# Shaping a helical binder for a 14-3-3-like protein, one mutation at a time

The target is a 14-3-3-like protein from the asterids, a large group of flowering plants. The binder is a small protein of 70 residues, and two of its helices lie against the target. Every structure and every effect on binding described here is computed, not measured in a laboratory, so whether any of these designs really binds is unknown.

Target sequence: MVPPELREENVYMAKLAEQAERYEEMVEFMEKVVKSLTSGELTVEERNLLSVAYKNVIGARRASWRIISSIEQKEESRGNEDHVAIIKEYRGKIEAELSKICDGILSLLESNLIPSASSAESKVFYFKMKGDYHRYLAEFKTGAERKEAAESTLLAYKSAQVGSCAIGSI

Starting design: MSLFERVQRLLSRIMNRTSNPDIREQAQDLMFLAEILHEEEDDGGGGDDEEYEDILDLIEQLEEELAREQ

The predicted pose of the binder on its target:
């Protein structure tokens, strides 16, 4: 999907998917836009569409994860071992979806978006986003992966802070 | 008091003083990070001092935003 008219079609389809509340498709269309970039960066509109798409997709799973985790804790306190085992399996499925979504946007940020960002404002936006999705990984990861996600979040926010200071000074 | 305790205290103060939901959310996010770093005990008390100092720098920026809104 390299031609400019296909980029514009994917942006239009992302807007339609947003209006229809089809956020997984909205992500797919915006991924095509990102991956079609040659030497430029996303426009402000395209960047906001990408952000909205992923925010909705991840937000639904984060909400599901919190609900299921709450039910798991309740069933644990009641000693309902058979239910706890079922709930843990289902939580694992949600966590796999969370990982896939976070890894997807983090890959786009590292491979395409951050390298193509030319302004301090764009770099602040993308580093903030990078921090946010590492933070979402930290919400459900454990042990070494949890600490790594927290450290990655901190590094990303520090990178956004440096750019923000430059913007604030202007 | 430890760097972690200083982080907790400053963030709690920001959350109690702000009427801006974005400032409150950022303070909550920093508290979450500090707690994770504190719970990971590899060879000493809590997170790396450099990590807490980085959080303190982010808190300083957040306090500047709070001051501008008051």
């Amino acid at each position: 999907m390299v031609p400019p008219e296909l980029r514009e079609e994917n942006v239009y389809m992302a807007k339609l998917a947003e209006q229809a509340e089809r956020y997984e498709e909205m992500v797919e269309f915006m991924e095509k836009v990102v991956k079609s970039l040659t030497s430029g960066e996303l426009t402000v509109e395209e960047r906001n569409l990408l952000s909205v798409a992923y925010k909705n997709v991840i937000g639904a799973r984060r909400a599901s994860w919190r609900i299921i985790s709450s039910i798991e804790q309740k069933e644990e306190s009641r000693g309902n071992e058979d239910h706890v085992a079922i709930i843990k399996e289902y939580r694992g499925k949600i966590e796999a979806e969370l990982s896939k979504i976070c890894d997807g946007i983090l890959s786009l940020l590292e491979s395409n978006l951050i390298p193509s960002a030319s302004s301090a404002e764009s770099k602040v936006f993308y580093f903030k986003m990078k921090g946010d999705y590492h933070r979402y990984l930290a919400e459900f990861k454990t042990g070494a992966e949890r600490k790594e996600a927290a450290e990655s979040t901190l590094l990303a926010y520090k990178s956004a802070q440096v750019g923000s200071c430059a913007i604030g000074s202007i | 008091m430890s760097l972690f305790e200083r982080v907790q205290r400053l963030l709690s103060r920001i959350m109690n003083r702000t009427s801006n939901p974005d400032i409150r959310e950022q303070a909550q996010d920093l508290m979450f990070l500090a707690e994770i770093l504190h719970e990971e005990e590899d060879d000493g008390g809590g997170g790396d001092d450099e990590e807490y100092e980085d959080i303190l720098d982010l808190i300083e920026q957040l306090e500047e935003e709070l001051a501008r809104e008051q």

The site poses a mixed chemical problem. The target offers positive charge at Arg135, Arg146, Lys147 and Lys158, and negative charge at Glu139 and Glu151. Between them lie less polar surfaces, formed by Ala138, Ala150, Leu154 and Tyr157, with polar Gln161 and Ser164 at one end. A binder must bury greasy side chains and still place its charges sensibly.

In the starting design, helix 2 supplies Asp29, Phe32, Leu33, Ile36, Glu39 and Glu40, while helix 3 supplies Glu51, Asp54, Ile55, Asp57, Leu58 and Gln61. Each step below changes the current lead, the best design so far. Try to guess each result before reading on.

## Step 1: Asp42 to Tyr, Glu51 to Tyr, Ile55 to Tyr

Binder Asp42, in helix 2, has no steady contact with the target. In helix 3, Glu51 lies against target Glu151 and Leu154, with its charge close to the like charge of Glu151, and Ile55 packs against Leu154. Here all three become Tyr. Binding to the target is predicted to be diminished by the change, and the current lead stays as it was. Tyr51 gains a hydrogen bond to Glu151, Tyr55 still meets Leu154, and binder Leu37 now reaches Ala150. These contacts do not explain the loss.

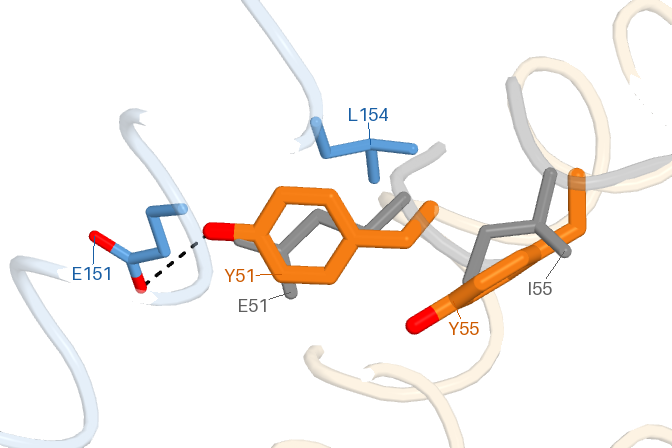
Binder mutations Glu51 to Tyr and Ile55 to Tyr beside target Glu151 and Leu154, with old side chains gray, new ones orange and target residues blue. Dashes in these pictures mark polar contacts in a single prediction; only those that persist from model to model count as bonds in the text.

## Step 2: Leu33 to Met, Ile36 to Val, Leu37 to Gly

All three binder residues sit in helix 2. Leu33 packs on target Ala150, Thr153 and Tyr157, Ile36 covers Arg146 and Ala150, and Leu37 makes only light contact with Ala150, Glu151 and Leu154. As for this trio of mutations, the binder is predicted to end up binding far worse, so none is kept. Met33 still finds several partners, but Val36 loses Ala150 and Gly37 touches nothing steadily. A likely reason is that the smaller side chains at 36 and 37 bury less nonpolar surface.

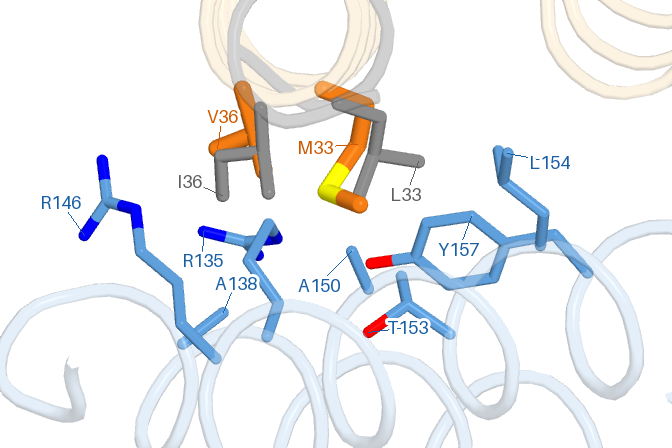
Binder mutations Leu33 to Met and Ile36 to Val, with target Arg135, Ala138, Arg146, Ala150, Thr153, Leu154 and Tyr157.

## Step 3: Phe32 to Val, Asp57 to Gln

Binder Phe32, in helix 2, lies across target Arg135, Ala138 and Glu139. Asp57, in helix 3, forms a salt bridge with Lys158, and its backbone hydrogen-bonds to Gln161. On the matter of Phe32 to Val with Asp57 to Gln, predicted binding suffers badly, and the current lead is unchanged. The model does not settle on a trustworthy arrangement, so there are no new contacts to interpret. Losing both an aromatic ring and a negative charge could plausibly contribute, but the two effects cannot be separated.

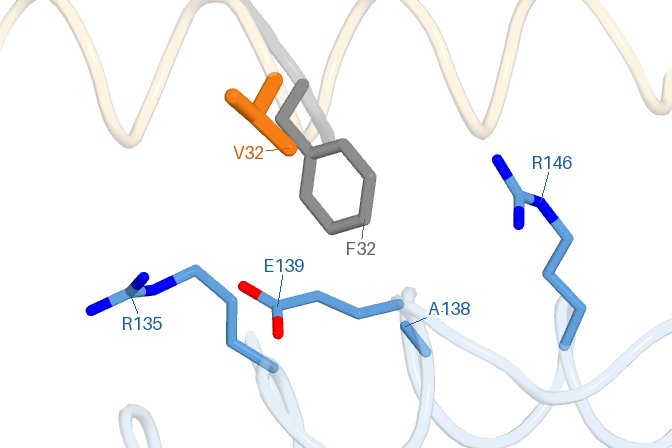
Binder mutation Phe32 to Val, with target Arg135, Ala138, Glu139 and Arg146.

## Step 4: Gln26 to Glu

Binder Gln26 is in helix 2 and has no steady contact with the target. With Glu introduced there, the predicted affinity of the binder for the target rises, and Glu26 joins the current lead. The new residue touches nothing steadily either. Elsewhere, the salt bridge to target Lys158 passes from binder Asp57 to Asp54, and Leu58 no longer packs on that lysine. The contacts do not explain the gain, though added negative charge may suit a target surface rich in Arg and Lys.

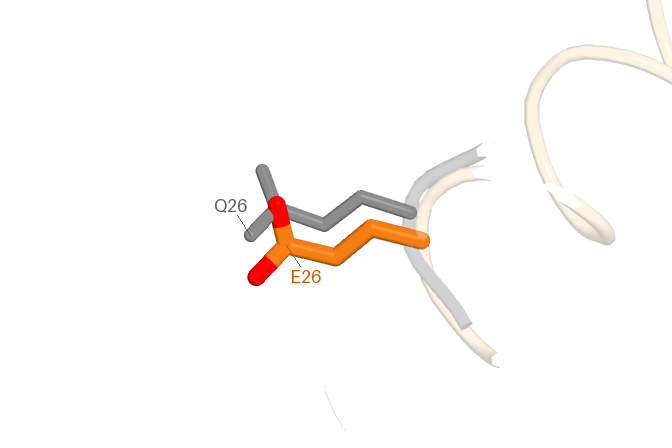
Binder mutation Gln26 to Glu, with no target residue close enough to be drawn.

## Step 5: Met31 to Leu

Here binder Met31 in helix 2, which has no steady target contact, becomes Leu. Binding is predicted to be essentially unaffected by it, and the current lead keeps Met31. Leu31 makes no steady contact either. Exchanging one nonpolar side chain for another away from the interface probably gives the target little to respond to.

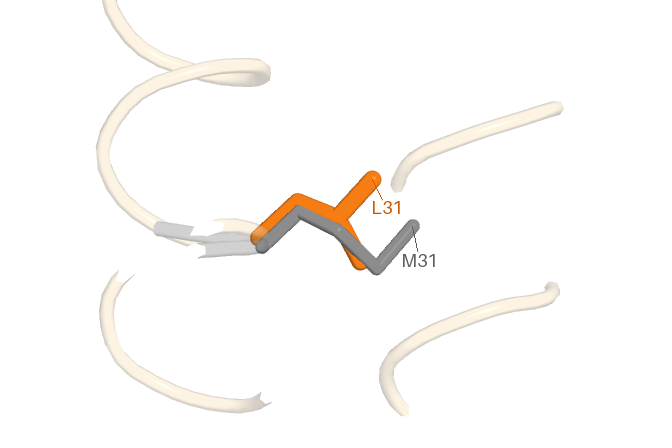
Binder mutation Met31 to Leu, with no target residue close enough to be drawn.

## Step 6: Asp29 to Tyr, Glu65 to Val, Arg68 to Tyr

Binder Asp29, in helix 2, packs on target Arg135 and forms a salt bridge with it. Glu65 and Arg68, in helix 3, have no steady contacts. As for these three mutations together, the binder is predicted to end up binding far worse, and all are dropped. The whole pose shifts. Tyr29 hydrogen-bonds to Glu139 and to the backbone of Arg135, Val65 meets Ile167 and Ile170, and Phe32 moves from Arg135 to Arg146. Losing the negative charge opposite Arg135 may contribute, but the group hides each mutation's share.

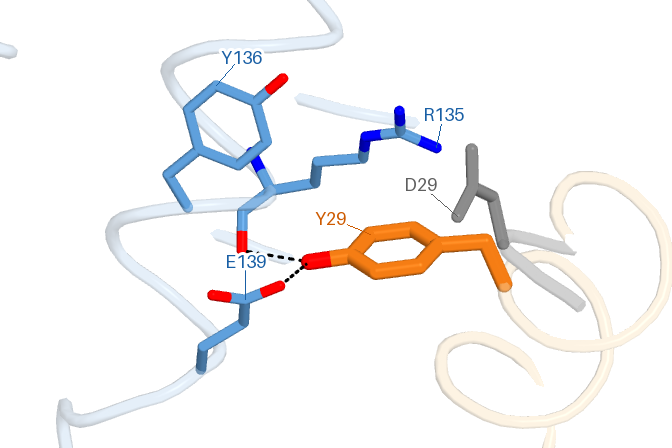
Binder mutation Asp29 to Tyr, with target Arg135, Tyr136 and Glu139.

## Step 7: Asp54 to Trp

In the current lead, binder Asp54 in helix 3 packs on target Leu154 and Lys158 and forms a salt bridge with Lys158. On the matter of Asp54 to Trp, predicted binding suffers severely, and Asp54 stays. No reliable placement emerges for the complex, so the new contacts cannot be read. Trp is much larger than Asp and carries no charge to pair with the lysine, and either difference could be the cause.

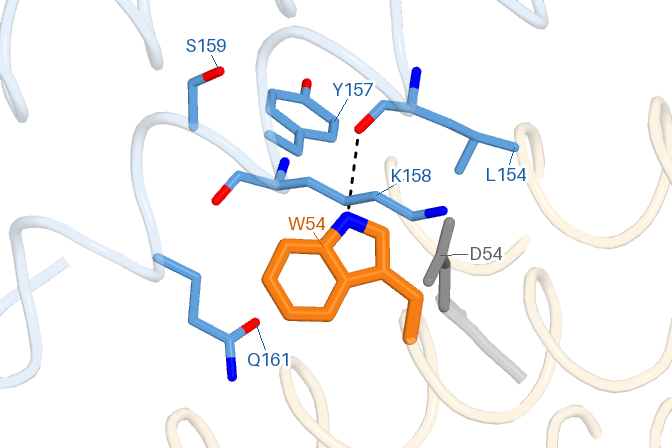
Binder mutation Asp54 to Trp, with target Leu154, Tyr157, Lys158, Ser159 and Gln161.

## Step 8: Asp29 to Asn, Glu40 to Asp, Glu53 to Arg

Binder Asp29 holds target Arg135 through packing and a salt bridge. Glu40, also in helix 2, only grazes Lys147, and Glu53 in helix 3 has no steady contact. With all three mutations introduced, the predicted affinity for the target holds about steady, so the current lead is not replaced. Asn29 hydrogen-bonds to Arg135, Asp40 forms a salt bridge with Lys147, and the salt bridge to Lys158 moves from Asp54 to Asp57. These exchanges may roughly cancel.

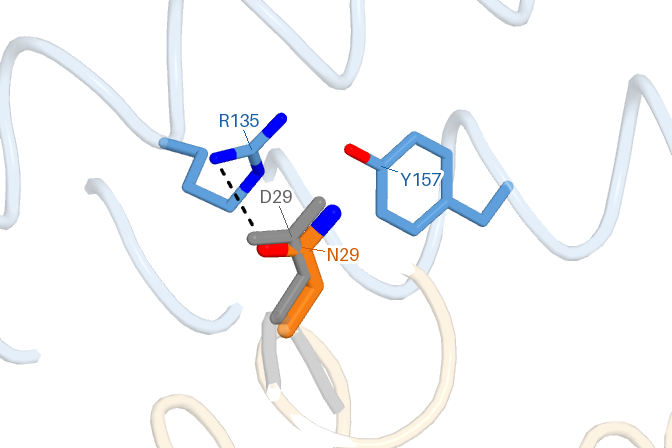
Binder mutation Asp29 to Asn, with target Arg135 and Tyr157.

## Step 9: Phe32 to Ile, Glu64 to Gln, Glu65 to Gln

Here binder Phe32, which packs on target Arg135, Ala138 and Glu139, becomes Ile, while Glu64 and Glu65 in helix 3, both without steady contacts, become Gln. Binding is predicted to be greatly diminished, and the current lead is unchanged. Ile32 keeps no steady contact, the two Gln residues make none, and binder Gln61 loses its hydrogen bond to Gln161. Ile is smaller than Phe and lacks its ring, which probably leaves this patch uncovered.

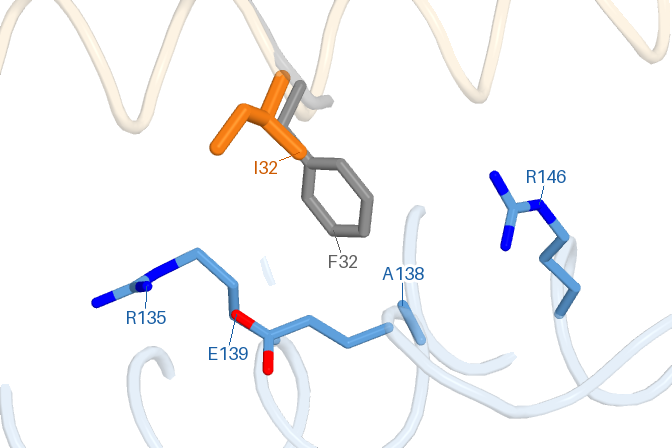
Binder mutation Phe32 to Ile, with target Arg135, Ala138, Glu139 and Arg146.

## Step 10: Leu37 to Phe, Glu40 to Asp, Glu51 to His

In the current lead, binder Leu37 packs on target Ala150, Glu40 just grazes Lys147, and Glu51 packs on Leu154 with its charge near that of Glu151. As for this set, the binder is predicted to end up binding better, and all three mutations are carried forward. Phe37 spreads over Ala150, Glu151 and Leu154, and His51 packs on Glu151 and Leu154, while Asp40 still only grazes Lys147. A larger nonpolar surface at 37 and the loss of a like charge at 51 may both help, but the set does not divide the credit.

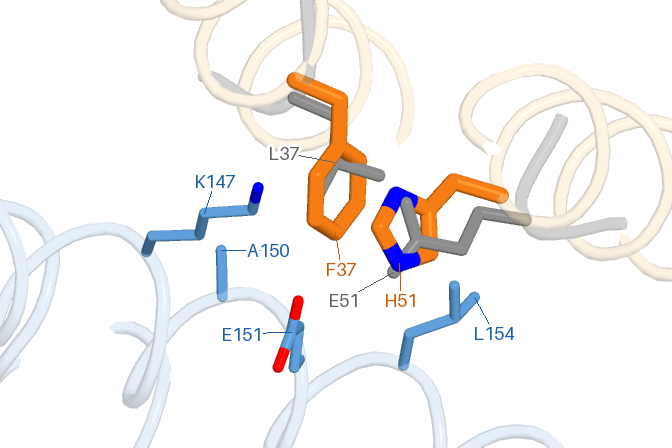
Binder mutations Leu37 to Phe and Glu51 to His, with target Lys147, Ala150, Glu151 and Leu154.

## Step 11: Asp29 to Asn, Asp48 to His

Binder Asp29 pairs with target Arg135 but now also sits near the like charge of Asp132. Asp48, in helix 3, has no steady contact. On the matter of Asp29 to Asn with Asp48 to His, predicted binding improves, and both join the current lead. Asn29 keeps Arg135 through packing and a hydrogen bond, and His48 packs on Lys147. Asp40 now forms a salt bridge with Lys147, as Asp57 does with Lys158. Removing the like charge near Asp132 may help, though neither mutation is tested alone.

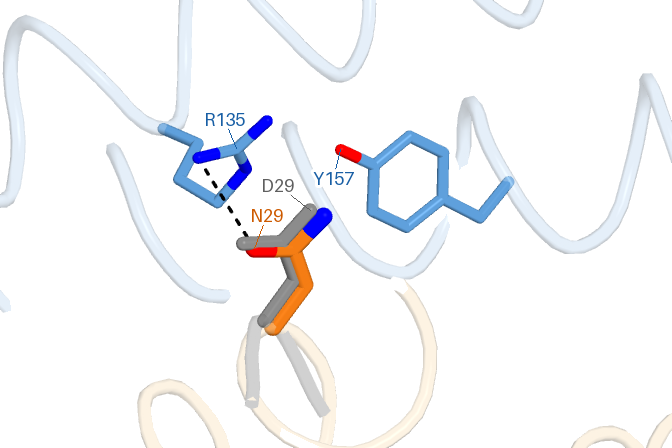
Binder mutation Asp29 to Asn, with target Arg135 and Tyr157.

## Step 12: Phe37 to Leu, Asp54 to Lys

Binder Phe37 packs on target Ala150, Glu151 and Leu154, and Asp54 packs on Leu154 and Lys158. With Leu and Lys introduced in their places, the predicted affinity for the target falls sharply, and the current lead keeps Phe37 and Asp54. Leu37 loses steady contact, Lys54 still packs on the same two residues, and Gln61 loses its hydrogen bond to Ser164. Lost aromatic surface and a new positive charge beside Lys158 are both plausible causes.

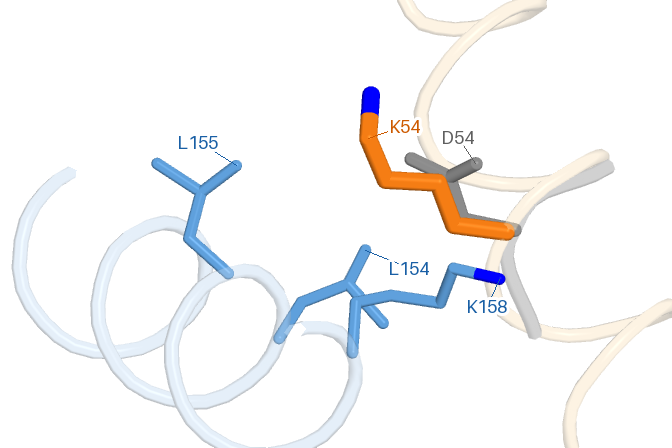
Binder mutation Asp54 to Lys, with target Leu154, Leu155 and Lys158.

## Step 13: Ile55 to Met

Here binder Ile55 in helix 3, which packs on target Leu154, becomes Met. Binding is predicted to be about the same, and the current lead keeps Ile55. Met55 packs on Leu154 too. Both side chains are nonpolar, which probably explains why the exchange matters so little.

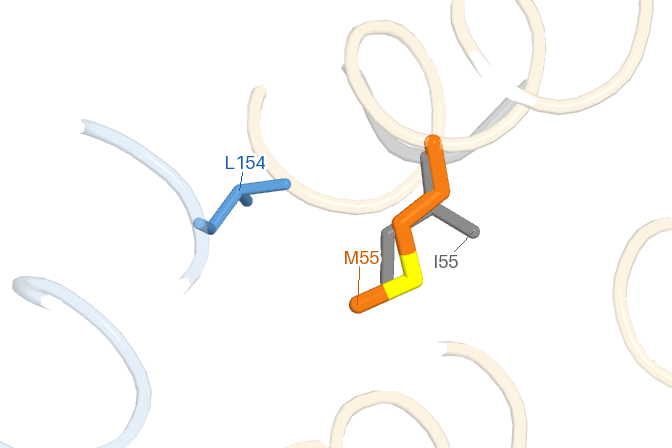
Binder mutation Ile55 to Met, with target Leu154.

## Step 14: Ile36 to Gln, His51 to Glu, Leu58 to Ile

Binder Ile36 packs on target Arg146 and Ala150, His51 on Glu151 and Leu154, and Leu58 on Tyr157, Lys158 and Gln161. As for these three mutations, the binder is predicted to end up binding far worse, and none is kept. Gln36 makes only faint contacts, Glu51 again brings like charge near Glu151, and Ile58 retains only Tyr157. Binder Asp43 gains a salt bridge with Arg146, but His48, Ile55 and Asp57 lose contacts. Polar Gln probably suits the nonpolar patch poorly, though the shares remain mixed.

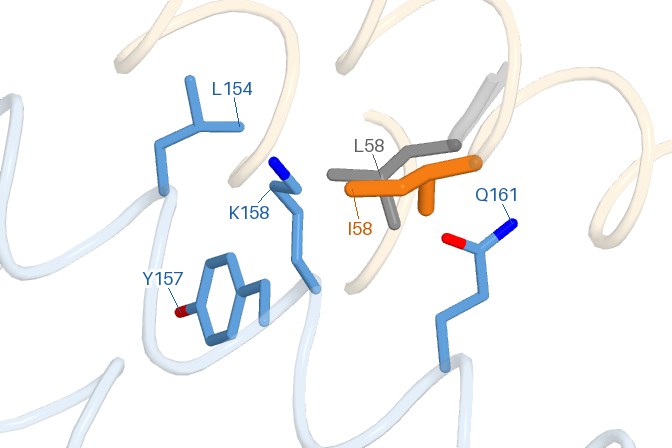
Binder mutation Leu58 to Ile, with target Leu154, Tyr157, Lys158 and Gln161.

## Step 15: Leu33 to Met, Glu39 to Val

Binder Leu33 packs on target Ala150, Thr153 and Leu154, and Glu39, also in helix 2, forms a salt bridge with Arg146. On the matter of Leu33 to Met with Glu39 to Val, predicted binding suffers, and the current lead is unchanged. Met33 gives up Ala150 but gains Tyr157, while Val39 has no steady contact. Val carries no charge to pair with Arg146, a likely contributor to the loss.

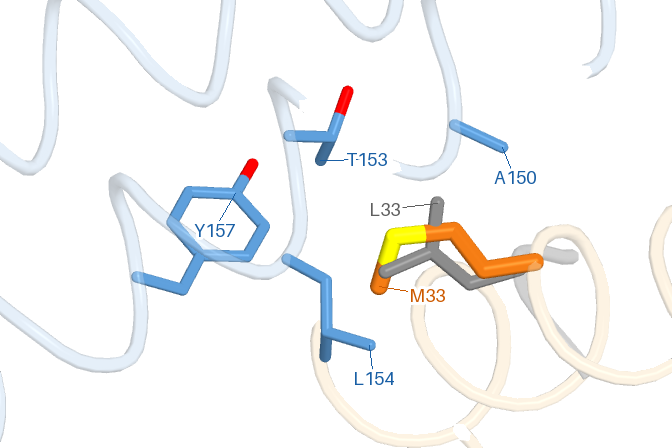
Binder mutation Leu33 to Met, with target Ala150, Thr153, Leu154 and Tyr157.

## Step 16: Arg17 to Glu, Gln61 to His

Binder Arg17, in helix 1, has no steady contact. Gln61, in helix 3, packs on target Gln161 and hydrogen-bonds to both Gln161 and Ser164. With the two mutations introduced, the predicted affinity for the target holds about steady, and neither is adopted. His61 keeps Gln161 but loses Ser164, and Asp57 loses both its salt bridge with Lys158 and its backbone hydrogen bond to Gln161. The contacts do not show what offsets these losses.

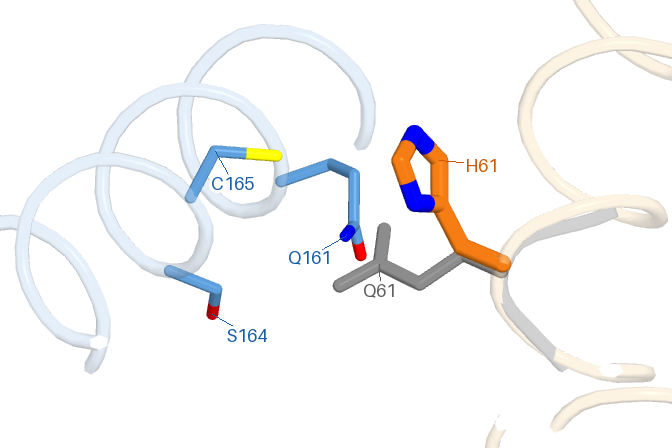
Binder mutation Gln61 to His, with target Gln161, Ser164 and Cys165.

## Step 17: Asn29 to Glu, Gln61 to Tyr

Here binder Asn29, which packs on and hydrogen-bonds to target Arg135, becomes Glu, and Gln61, which bonds to Gln161 and Ser164, becomes Tyr. Binding is predicted to be about the same, and the current lead is kept. Glu29 forms salt bridges with Lys128 and Arg135 but sits near the like charge of Asp132. Tyr61 packs on Gln161 and Cys165, while Asp57 again loses its contacts with Lys158 and Gln161. Gains and losses may balance.

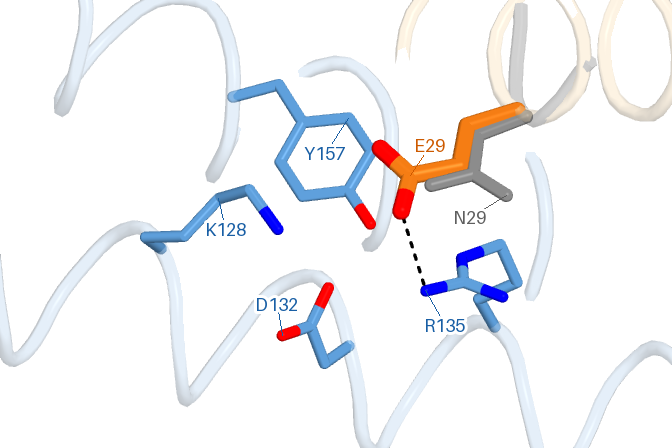
Binder mutation Asn29 to Glu, with target Lys128, Asp132, Arg135 and Tyr157.

## The final design

The best design overall is the lead set in step 11. It carries Gln26 to Glu, Asp29 to Asn, Leu37 to Phe, Glu40 to Asp, Asp48 to His and Glu51 to His, and it is predicted to bind far better than the starting design.

Final design: MSLFERVQRLLSRIMNRTSNPDIREEAQNLMFLAEIFHEDEDDGGGGHDEHYEDILDLIEQLEEELAREQ

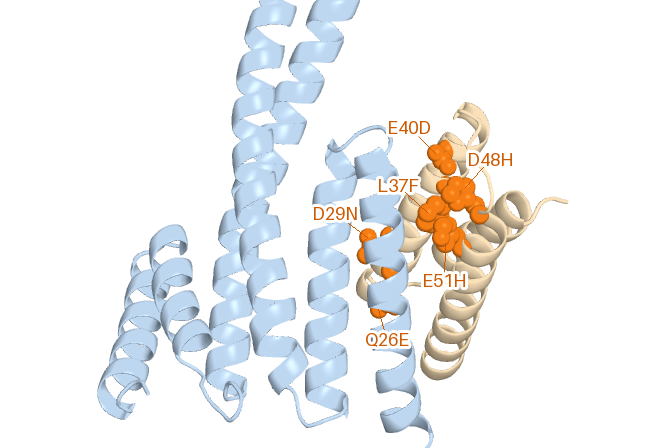
The whole final complex, with the target pale blue, the binder pale orange, and the side chains that differ from the starting design as orange spheres.

## What this target wants from a binder

The predictions favor a nonpolar core along helix 2. Position 32 appears to want Phe: Val and Ile both came with large predicted losses, though never alone. Phe also looks best at 37, where Gly and Leu appeared in failing groups. Leu33 and Ile36 are worth keeping, since their tested replacements all belonged to weaker sets. In helix 3, position 55 accepts Ile or Met, and Leu58 covers more of the target than Ile does.

Charge needs matching to its neighbor. An acid at 54 suits target Lys158, and Trp there, tested alone, is strongly disfavored. Glu39 facing Arg146 and Asp40 facing Lys147 make sense, though neither is isolated. At 51, near target Glu151, His seems preferable to Glu. Position 29 tolerates Asp, Asn or Glu near Arg135, while Tyr appeared only in a failing group. Glu26 helps on its own, without a contact to explain it.

Some contacts appear less decisive. Position 61 accepts Gln, His or Tyr in the sets tried, and the salt bridge from Asp57 can disappear without a clear predicted cost. The main things to avoid are shrinking the nonpolar residues of helix 2, placing bulk or positive charge at 54, and setting like charges face to face.